The target is peptide methionine sulfoxide reductase A4 from Arabidopsis thaliana chloroplasts, an enzyme that repairs oxidized methionine. The binder is a 114-residue nanobody.

Target sequence: MNNLFNRLGFGSRPQAQADPSSAAIAQGPDDDVPSSGQQFAQFGAGCFWGVELAYQRVPGVTKTEVGYSHGIVHNPSYEDVCTGTTGHNEVVRVQYDPKECSFESLLDVFWNRHDPTTLNRQGGDVGTQYRSGIYYYTDEQERIAREAVEKQQKILNKRIVTEILPATKFYRAENYHQQYLAKGGRMGLRQSAEKGCKDPIRCYG

Starting nanobody: QVQLVESGGGLVQVGGSLRLSCVVSGSFYENDRMGWYRQAPGKRREMVADISSDGIAAYAGSVKGRFTISRDNAKKTSYLQMNNVKPEDTGVYYCRLIGVYEYWGQGTQVTVSS

Structure prediction before any mutation:
Amino acid sequence: MNNLFNRLGFGSRPQAQADPSSAAIAQGPDDDVPSSGQQFAQFGAGCFWGVELAYQRVPGVTKTEVGYSHGIVHNPSYEDVCTGTTGHNEVVRVQYDPKECSFESLLDVFWNRHDPTTLNRQGGDVGTQYRSGIYYYTDEQERIAREAVEKQQKILNKRIVTEILPATKFYRAENYHQQYLAKGGRMGLRQSAEKGCKDPIRCYG
Amino acid sequence: QVQLVESGGGLVQVGGSLRLSCVVSGSFYENDRMGWYRQAPGKRREMVADISSDGIAAYAGSVKGRFTISRDNAKKTSYLQMNNVKPEDTGVYYCRLIGVYEYWGQGTQVTVSS
Repeated sequence: MNNLFNRLGFGSRPQAQADPSSAAIAQGPDDDVPSSGQQFAQFGAGCFWGVELAYQRVPGVTKTEVGYSHGIVHNPSYEDVCTGTTGHNEVVRVQYDPKECSFESLLDVFWNRHDPTTLNRQGGDVGTQYRSGIYYYTDEQERIAREAVEKQQKILNKRIVTEILPATKFYRAENYHQQYLAKGGRMGLRQSAEKGCKDPIRCYG
Repeated sequence: QVQLVESGGGLVQVGGSLRLSCVVSGSFYENDRMGWYRQAPGKRREMVADISSDGIAAYAGSVKGRFTISRDNAKKTSYLQMNNVKPEDTGVYYCRLIGVYEYWGQGTQVTVSS
């Protein structure tokens, strides 16, 4: 199929492409659509269990999902990601109402939830899947994120290693990972996801 | 200000080898990830490999076992060793630097001939 015919207004046939490779799919944009009037934001800040609980507690956050993103393997499992060789990060995708919750306030959670100066690790969790990342869905989010890094760097004594990238395809993690700490974690002791809750988060229960 | 310059592209026979280099000039943050991407005519640009600042690599399935990514932070350089090349490896190869900011090179052509 010749793309010149599309330029001349003949039909709306997409350009003739071979099927994208597994890497092209994984690195493609996150095409999922948030609920009407809401936005997505996506963050990597170490193990996604505690990160998700922190965002569940934010007023104006309407949905959270944990998953894998920013690697080159299509449809990775948790076990695949744990090898450290897929390039995928553990991430939380946050849906929020921008009338109630600013992207800046989501970044405040991000900065306070983890150490953004530790390369490919968060506490005792070591691996590229535990890297610090801000993954944006809009040009405005990108601008805000970059300004926030500059401001945060003035506060911190060590170099920030956070990556800032467009959000790529989001691979939802297995159901048992979703809202893990709110469901009780490993110990079966539920941690409140109530909005505004300030209880310390116990990452493994 | 930050510029990435790829080199080492050209014509290579099926089954042959080629080594691509990407030199970073200007500000270089040793903590940034480095990647190699390729684009064949009529296809989307795809990642073929990336490497973290501490040397952890990830590969696309189509190149795993044949290509090796490496980096030399002292030389501000990333390398892509392409072995056992196939006709489908033909395309423009771009390097990328990924951190707080991202940068792309201008690309180098690789053509695999029979």

The site spans the target's 159–166 segment, which runs from loop into strand, a helix bearing Arg146 and Val149, loops around Ile72 and Leu119, and residues 20–27. Numbering is sequential along each chain, rather than by an antibody scheme. All structures and outcomes here are predictions, with no binding measured. Each design is compared with its parent, the best design up to that point.

## Y29R

Y29R in CDR1 is predicted to be severely damaging. The parent's Tyr29 rests against the target's Arg159, whereas the mutant has no reliable placement. Exchanging an aromatic ring for a positive charge beside that arginine probably introduces repulsion.

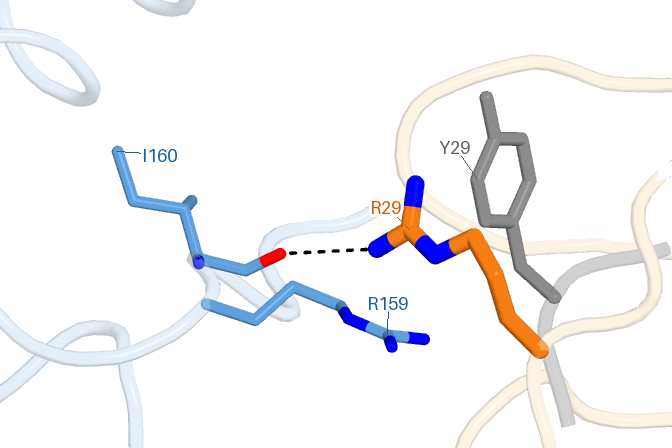
Y29R near the target's Arg159 and Ile160, with the old side chain gray, the new one orange and target residues blue. Only one of the repeated predictions is pictured each time, with dashes for its possible hydrogen bonds; the text follows the consensus of the predictions, so the two can differ.

## R96L

The CDR3 mutation R96L scores far below the parent. Arg96 only grazes the target's Gln27 and Leu165, yet with leucine the model cannot settle on a complex. Such slight contacts do not explain the loss.

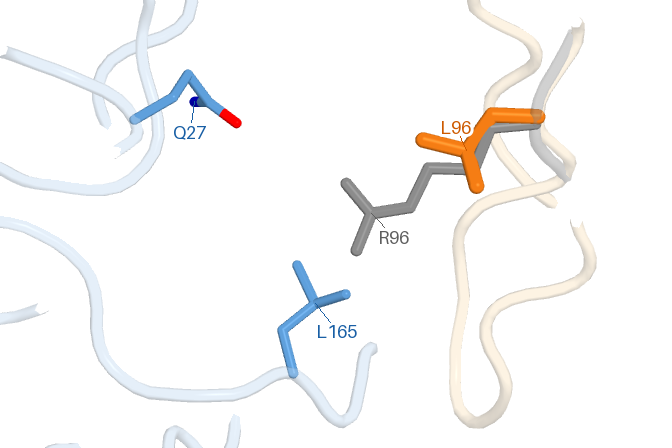
R96L laid onto the parent's pose, with the target's Gln27 and Leu165.

## A58T

With A58T in CDR2, predicted affinity decreases sharply. Ala58 lies against the target's Ile72, and threonine leaves the docking uncertain. Its branched, partly polar side chain may fit poorly where a methyl group sufficed.

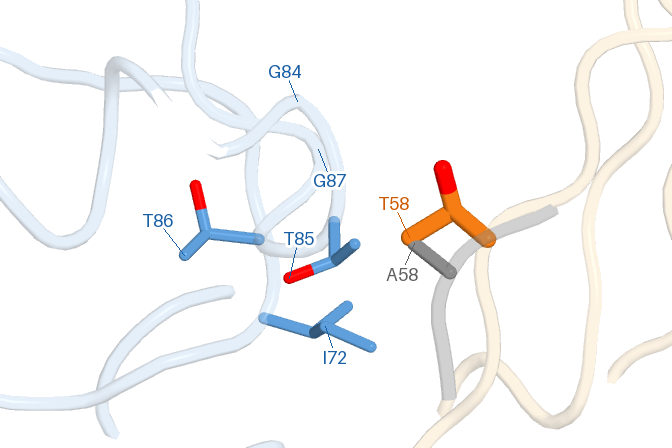
A58T with the target's Ile72 and residues Gly84 to Gly87.

## G99R

G99R in CDR3 is much less likely to bind, by the model. Gly99 makes a backbone-to-backbone hydrogen bond with the target's Ile164, and no dependable pose emerges with arginine. Such close main-chain pairing may leave no room for a large side chain, or may need a conformation that favors glycine.

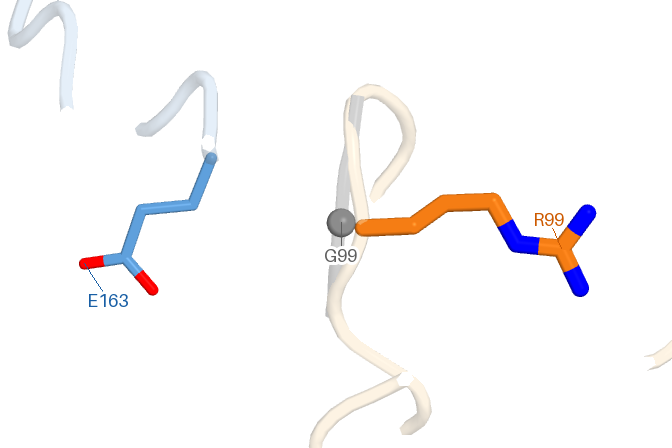
G99R overlaid on the parent's pose, with the target's Glu163.

## Y29L

Y29L ranks far lower than the parent. Leucine replaces the binder ring that meets the target's Arg159, and the complex is again poorly defined. Since leucine is neutral, repulsion cannot account for both results here. The shared loss of tyrosine, whose flat ring suits an arginine partner, is the likelier cause.

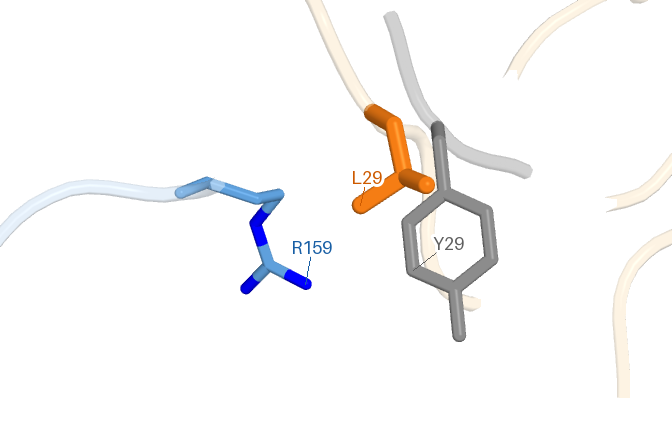
Y29L beside the target's Arg159.

## S53M

S53M in CDR2 scores well below the parent. Ser53 just brushes the target's Leu119, and methionine makes fuller contact with it. But the pose shifts, and the binder's Tyr29, Asn31 and Glu46 lose their packing against the target's Arg159, Val161 and Ala24, respectively. The extra bulk seems to gain one hydrophobic contact by displacing the nanobody.

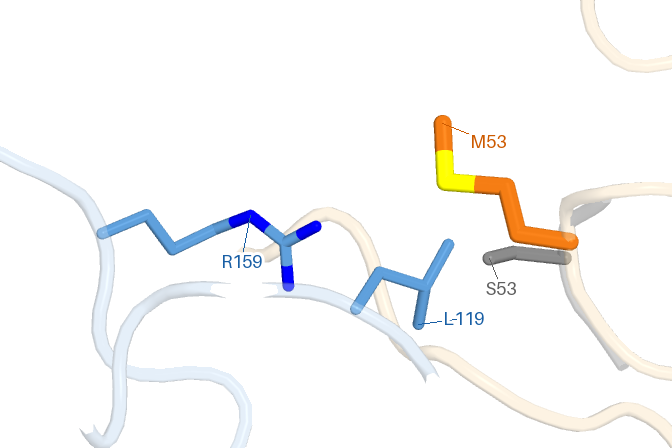
S53M with the target's Leu119 and Arg159.

## R33S

The model finds R33S in CDR1 highly damaging. Arg33 forms a salt bridge with the target's Glu163, while also lying near the like-charged Arg131. Serine removes both interactions and yields no trustworthy complex, suggesting that the bridge is worth more than the repulsion costs.

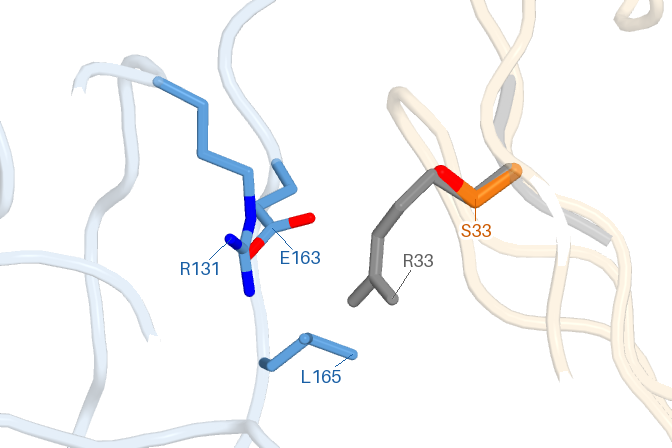
R33S laid onto the parent's pose, with the target's Arg131, Glu163 and Leu165.

## E102W

Predicted affinity falls steeply with E102W in CDR3. Glu102 makes only glancing contact with the target's Leu165. Tryptophan might seem a better partner for leucine, but the model cannot place this design with confidence. Bulk or the lost charge could be responsible; the contacts do not say which.

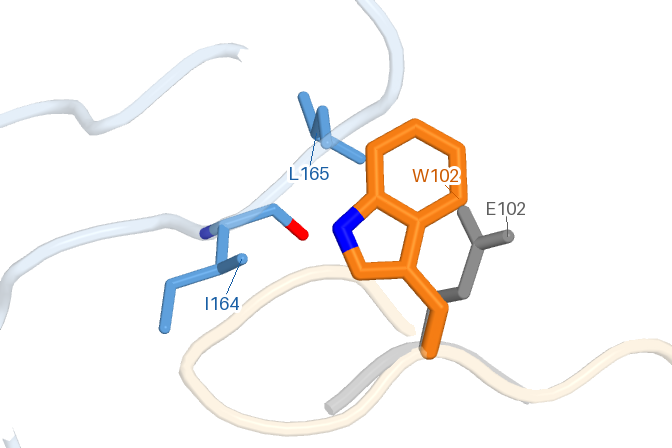
E102W overlaid on the parent's pose, with the target's Ile164 and Leu165.

## V100A

V100A, also in CDR3, ranks far lower. Val100 hydrogen-bonds through its backbone to the target's Arg146 and nestles against Val149, while the alanine design has no clear binding mode. Alanine keeps the same backbone groups, so the missing hydrophobic surface is the more plausible cause.

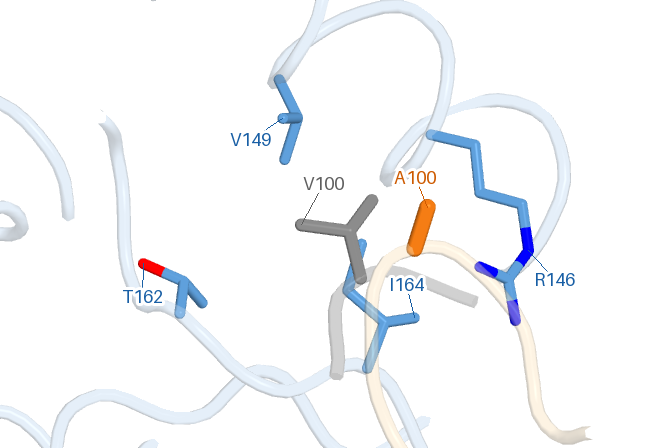
V100A laid onto the parent's pose, with the target's Arg146, Val149, Thr162 and Ile164.

## S52N

S52N in CDR2 makes binding much less likely, by the model. Ser52 sits at the edge of contact with the target's Asn120 and Thr128, and asparagine leaves the pose unresolved. The space may admit only a small side chain.

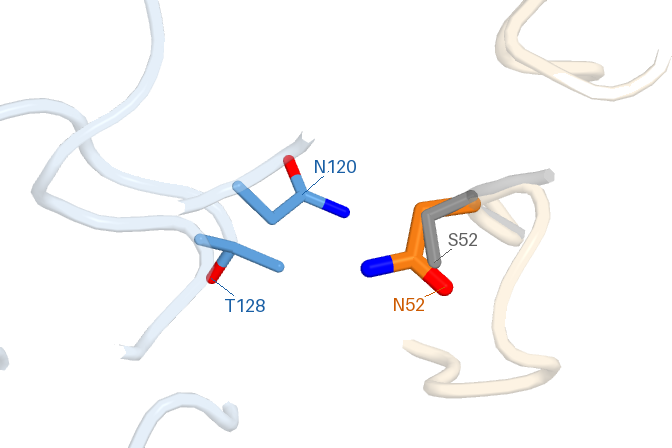
S52N with the target's Asn120 and Thr128.

## F28Y

F28Y in CDR1 is predicted to be advantageous and becomes the parent. Phe28 has no consistent contact with the target, whereas Tyr28 lies against its Arg159. Meanwhile, the binder's Tyr29 loses its contact with that arginine, and Ala58 its contact with the target's Ile72. The added hydroxyl may favor a more exposed ring position beside the arginine, though this exchange of contacts does not fully explain the gain.

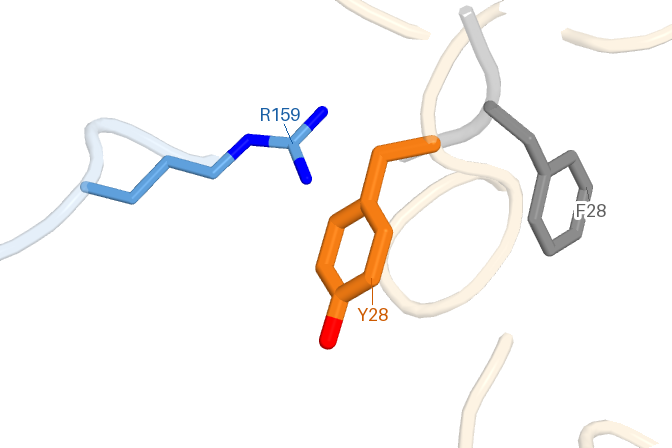
F28Y beside the target's Arg159.

## D54R

D54R in CDR2 scores far below the new parent. Asp54 touches the target's Leu119 and hydrogen-bonds to Asn120, but arginine gives no credible docking. A long, positive side chain probably cannot reproduce the short-range bond made by a compact carboxylate.

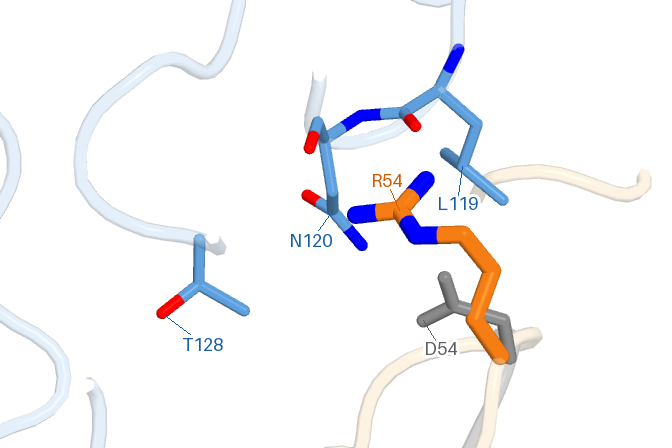
D54R overlaid on the parent's pose, with the target's Leu119, Asn120 and Thr128.

## S52D

S52D is predicted to be strongly damaging. In place of serine's marginal contact with the target's Asn120 and Thr128, aspartate produces an uncertain complex, just as asparagine did. The two are similar in size but differ in charge, which points to crowding or to a need for the serine hydroxyl.

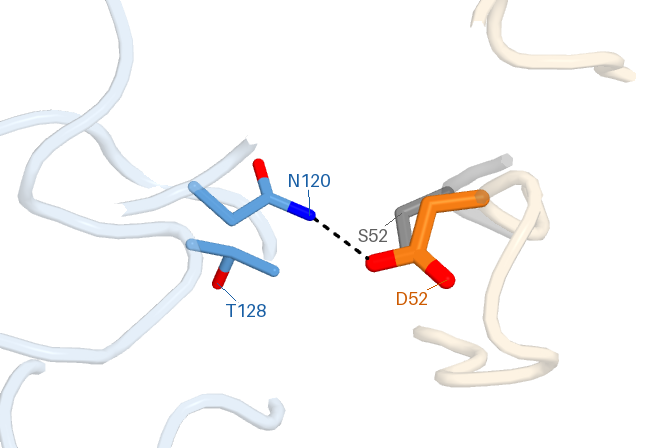
S52D with the target's Asn120 and Thr128.

## R33K

Even the conservative R33K brings a large decrease in predicted affinity. Lysine retains the charge with which Arg33 engages the target's Glu163, yet no convincing pose results. Taken with R33S, this suggests that the position depends on arginine's reach and its flat, multiply hydrogen-bonding guanidinium group.

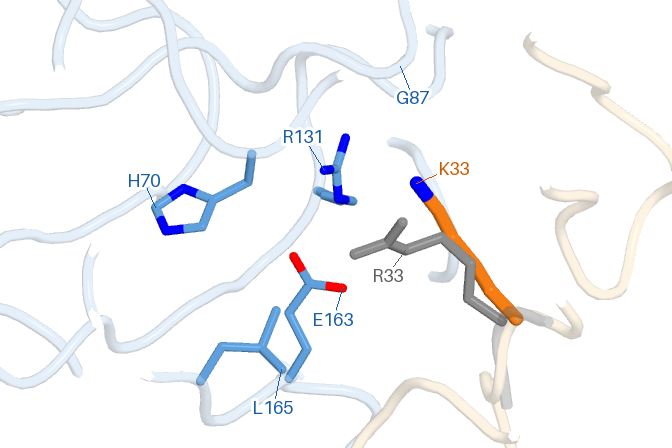
R33K laid onto the parent's pose, with the target's His70, Gly87, Arg131, Glu163 and Leu165.

## S53G

S53G ranks higher than the parent and is carried forward alongside F28Y. Like serine, glycine only skims the target's Leu119, so the gains lie elsewhere. The binder's Tyr29 returns to the target's Arg159, Asn31 reaches Leu119, and Val100 adds a backbone-to-backbone hydrogen bond with Thr162. Removing the side chain may let the nanobody settle closer, consistent with the opposite effect of methionine.

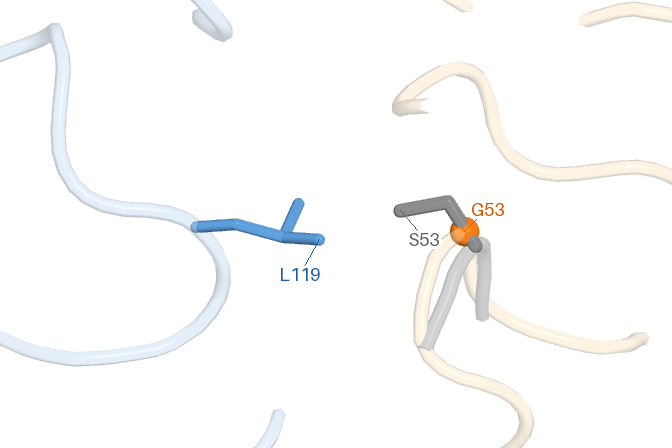
S53G beside the target's Leu119.

## N31T

Predicted affinity increases with N31T in CDR1, and the mutation is kept. Thr31 contacts the target's Leu119 and Val161, as Asn31 does in the parent, and the binder's Glu102 now lies more firmly against the target's Leu165. Threonine's methyl group probably suits these two hydrophobic neighbors better than an amide does.

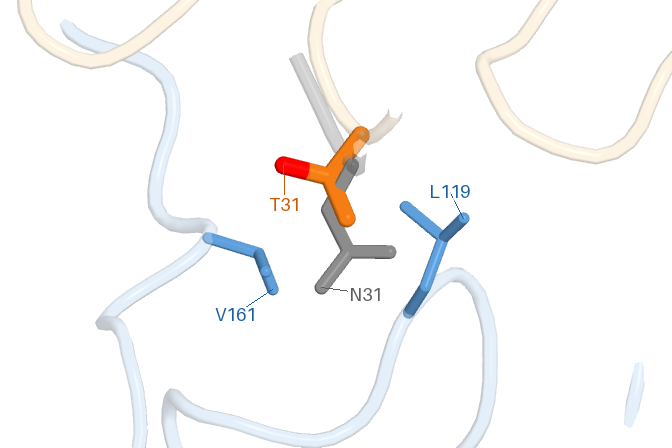
N31T with the target's Leu119 and Val161.

## What the target wants

The best design combines F28Y, S53G and N31T. It ranks far above the starting nanobody, and its interface is predicted with confidence.

Final nanobody: QVQLVESGGGLVQVGGSLRLSCVVSGSYYETDRMGWYRQAPGKRREMVADISGDGIAAYAGSVKGRFTISRDNAKKTSYLQMNNVKPEDTGVYYCRLIGVYEYWGQGTQVTVSS

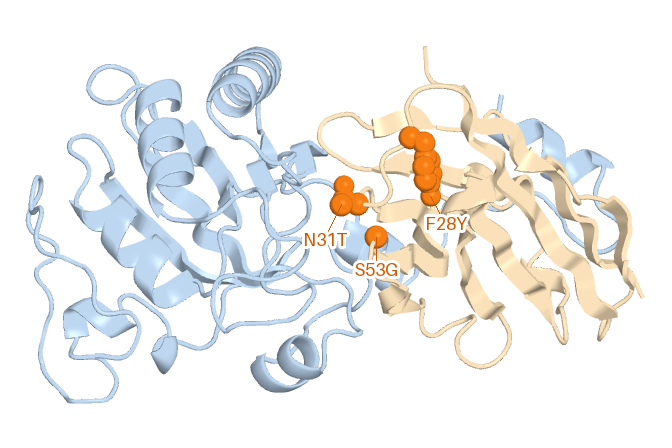
The final complex, with the target pale blue, the binder pale orange and the side chains changed from the start as orange spheres.

The predictions favor a CDR3 that pairs with the target's backbone, Gly99 with Ile164 and Val100 with Thr162. Val100 also supplies hydrophobic surface for the target's Val149. In the final model, the binder's Tyr101 meets the target's Arg146 and hydrogen-bonds to Glu150, while its Ile98 and Glu102 contact Leu165.

In CDR1, the model prefers arginine at 33 for the target's Glu163, threonine at 31 for Leu119 and Val161, and tyrosine at 29, which ends up both packed against and hydrogen-bonded to Arg159. Tyrosine is also favored at 28, although its own contact is not evident in the final complex.

CDR2 is predicted to do best with small residues: Ser52, Gly53, Ala58, and Asp54 for its hydrogen bond to the target's Asn120. The binder's Ile56 and framework residues Arg44, Glu46 and Met47 add contacts, but no alternatives were tested there.

The predictions argue against added bulk at binder positions 52–54, 58, 99 and 102, against trimming Val100, and against replacing Tyr29, Arg33 or Arg96. Even lightly contacting positions can be sensitive, and the favorable changes are all subtle ones.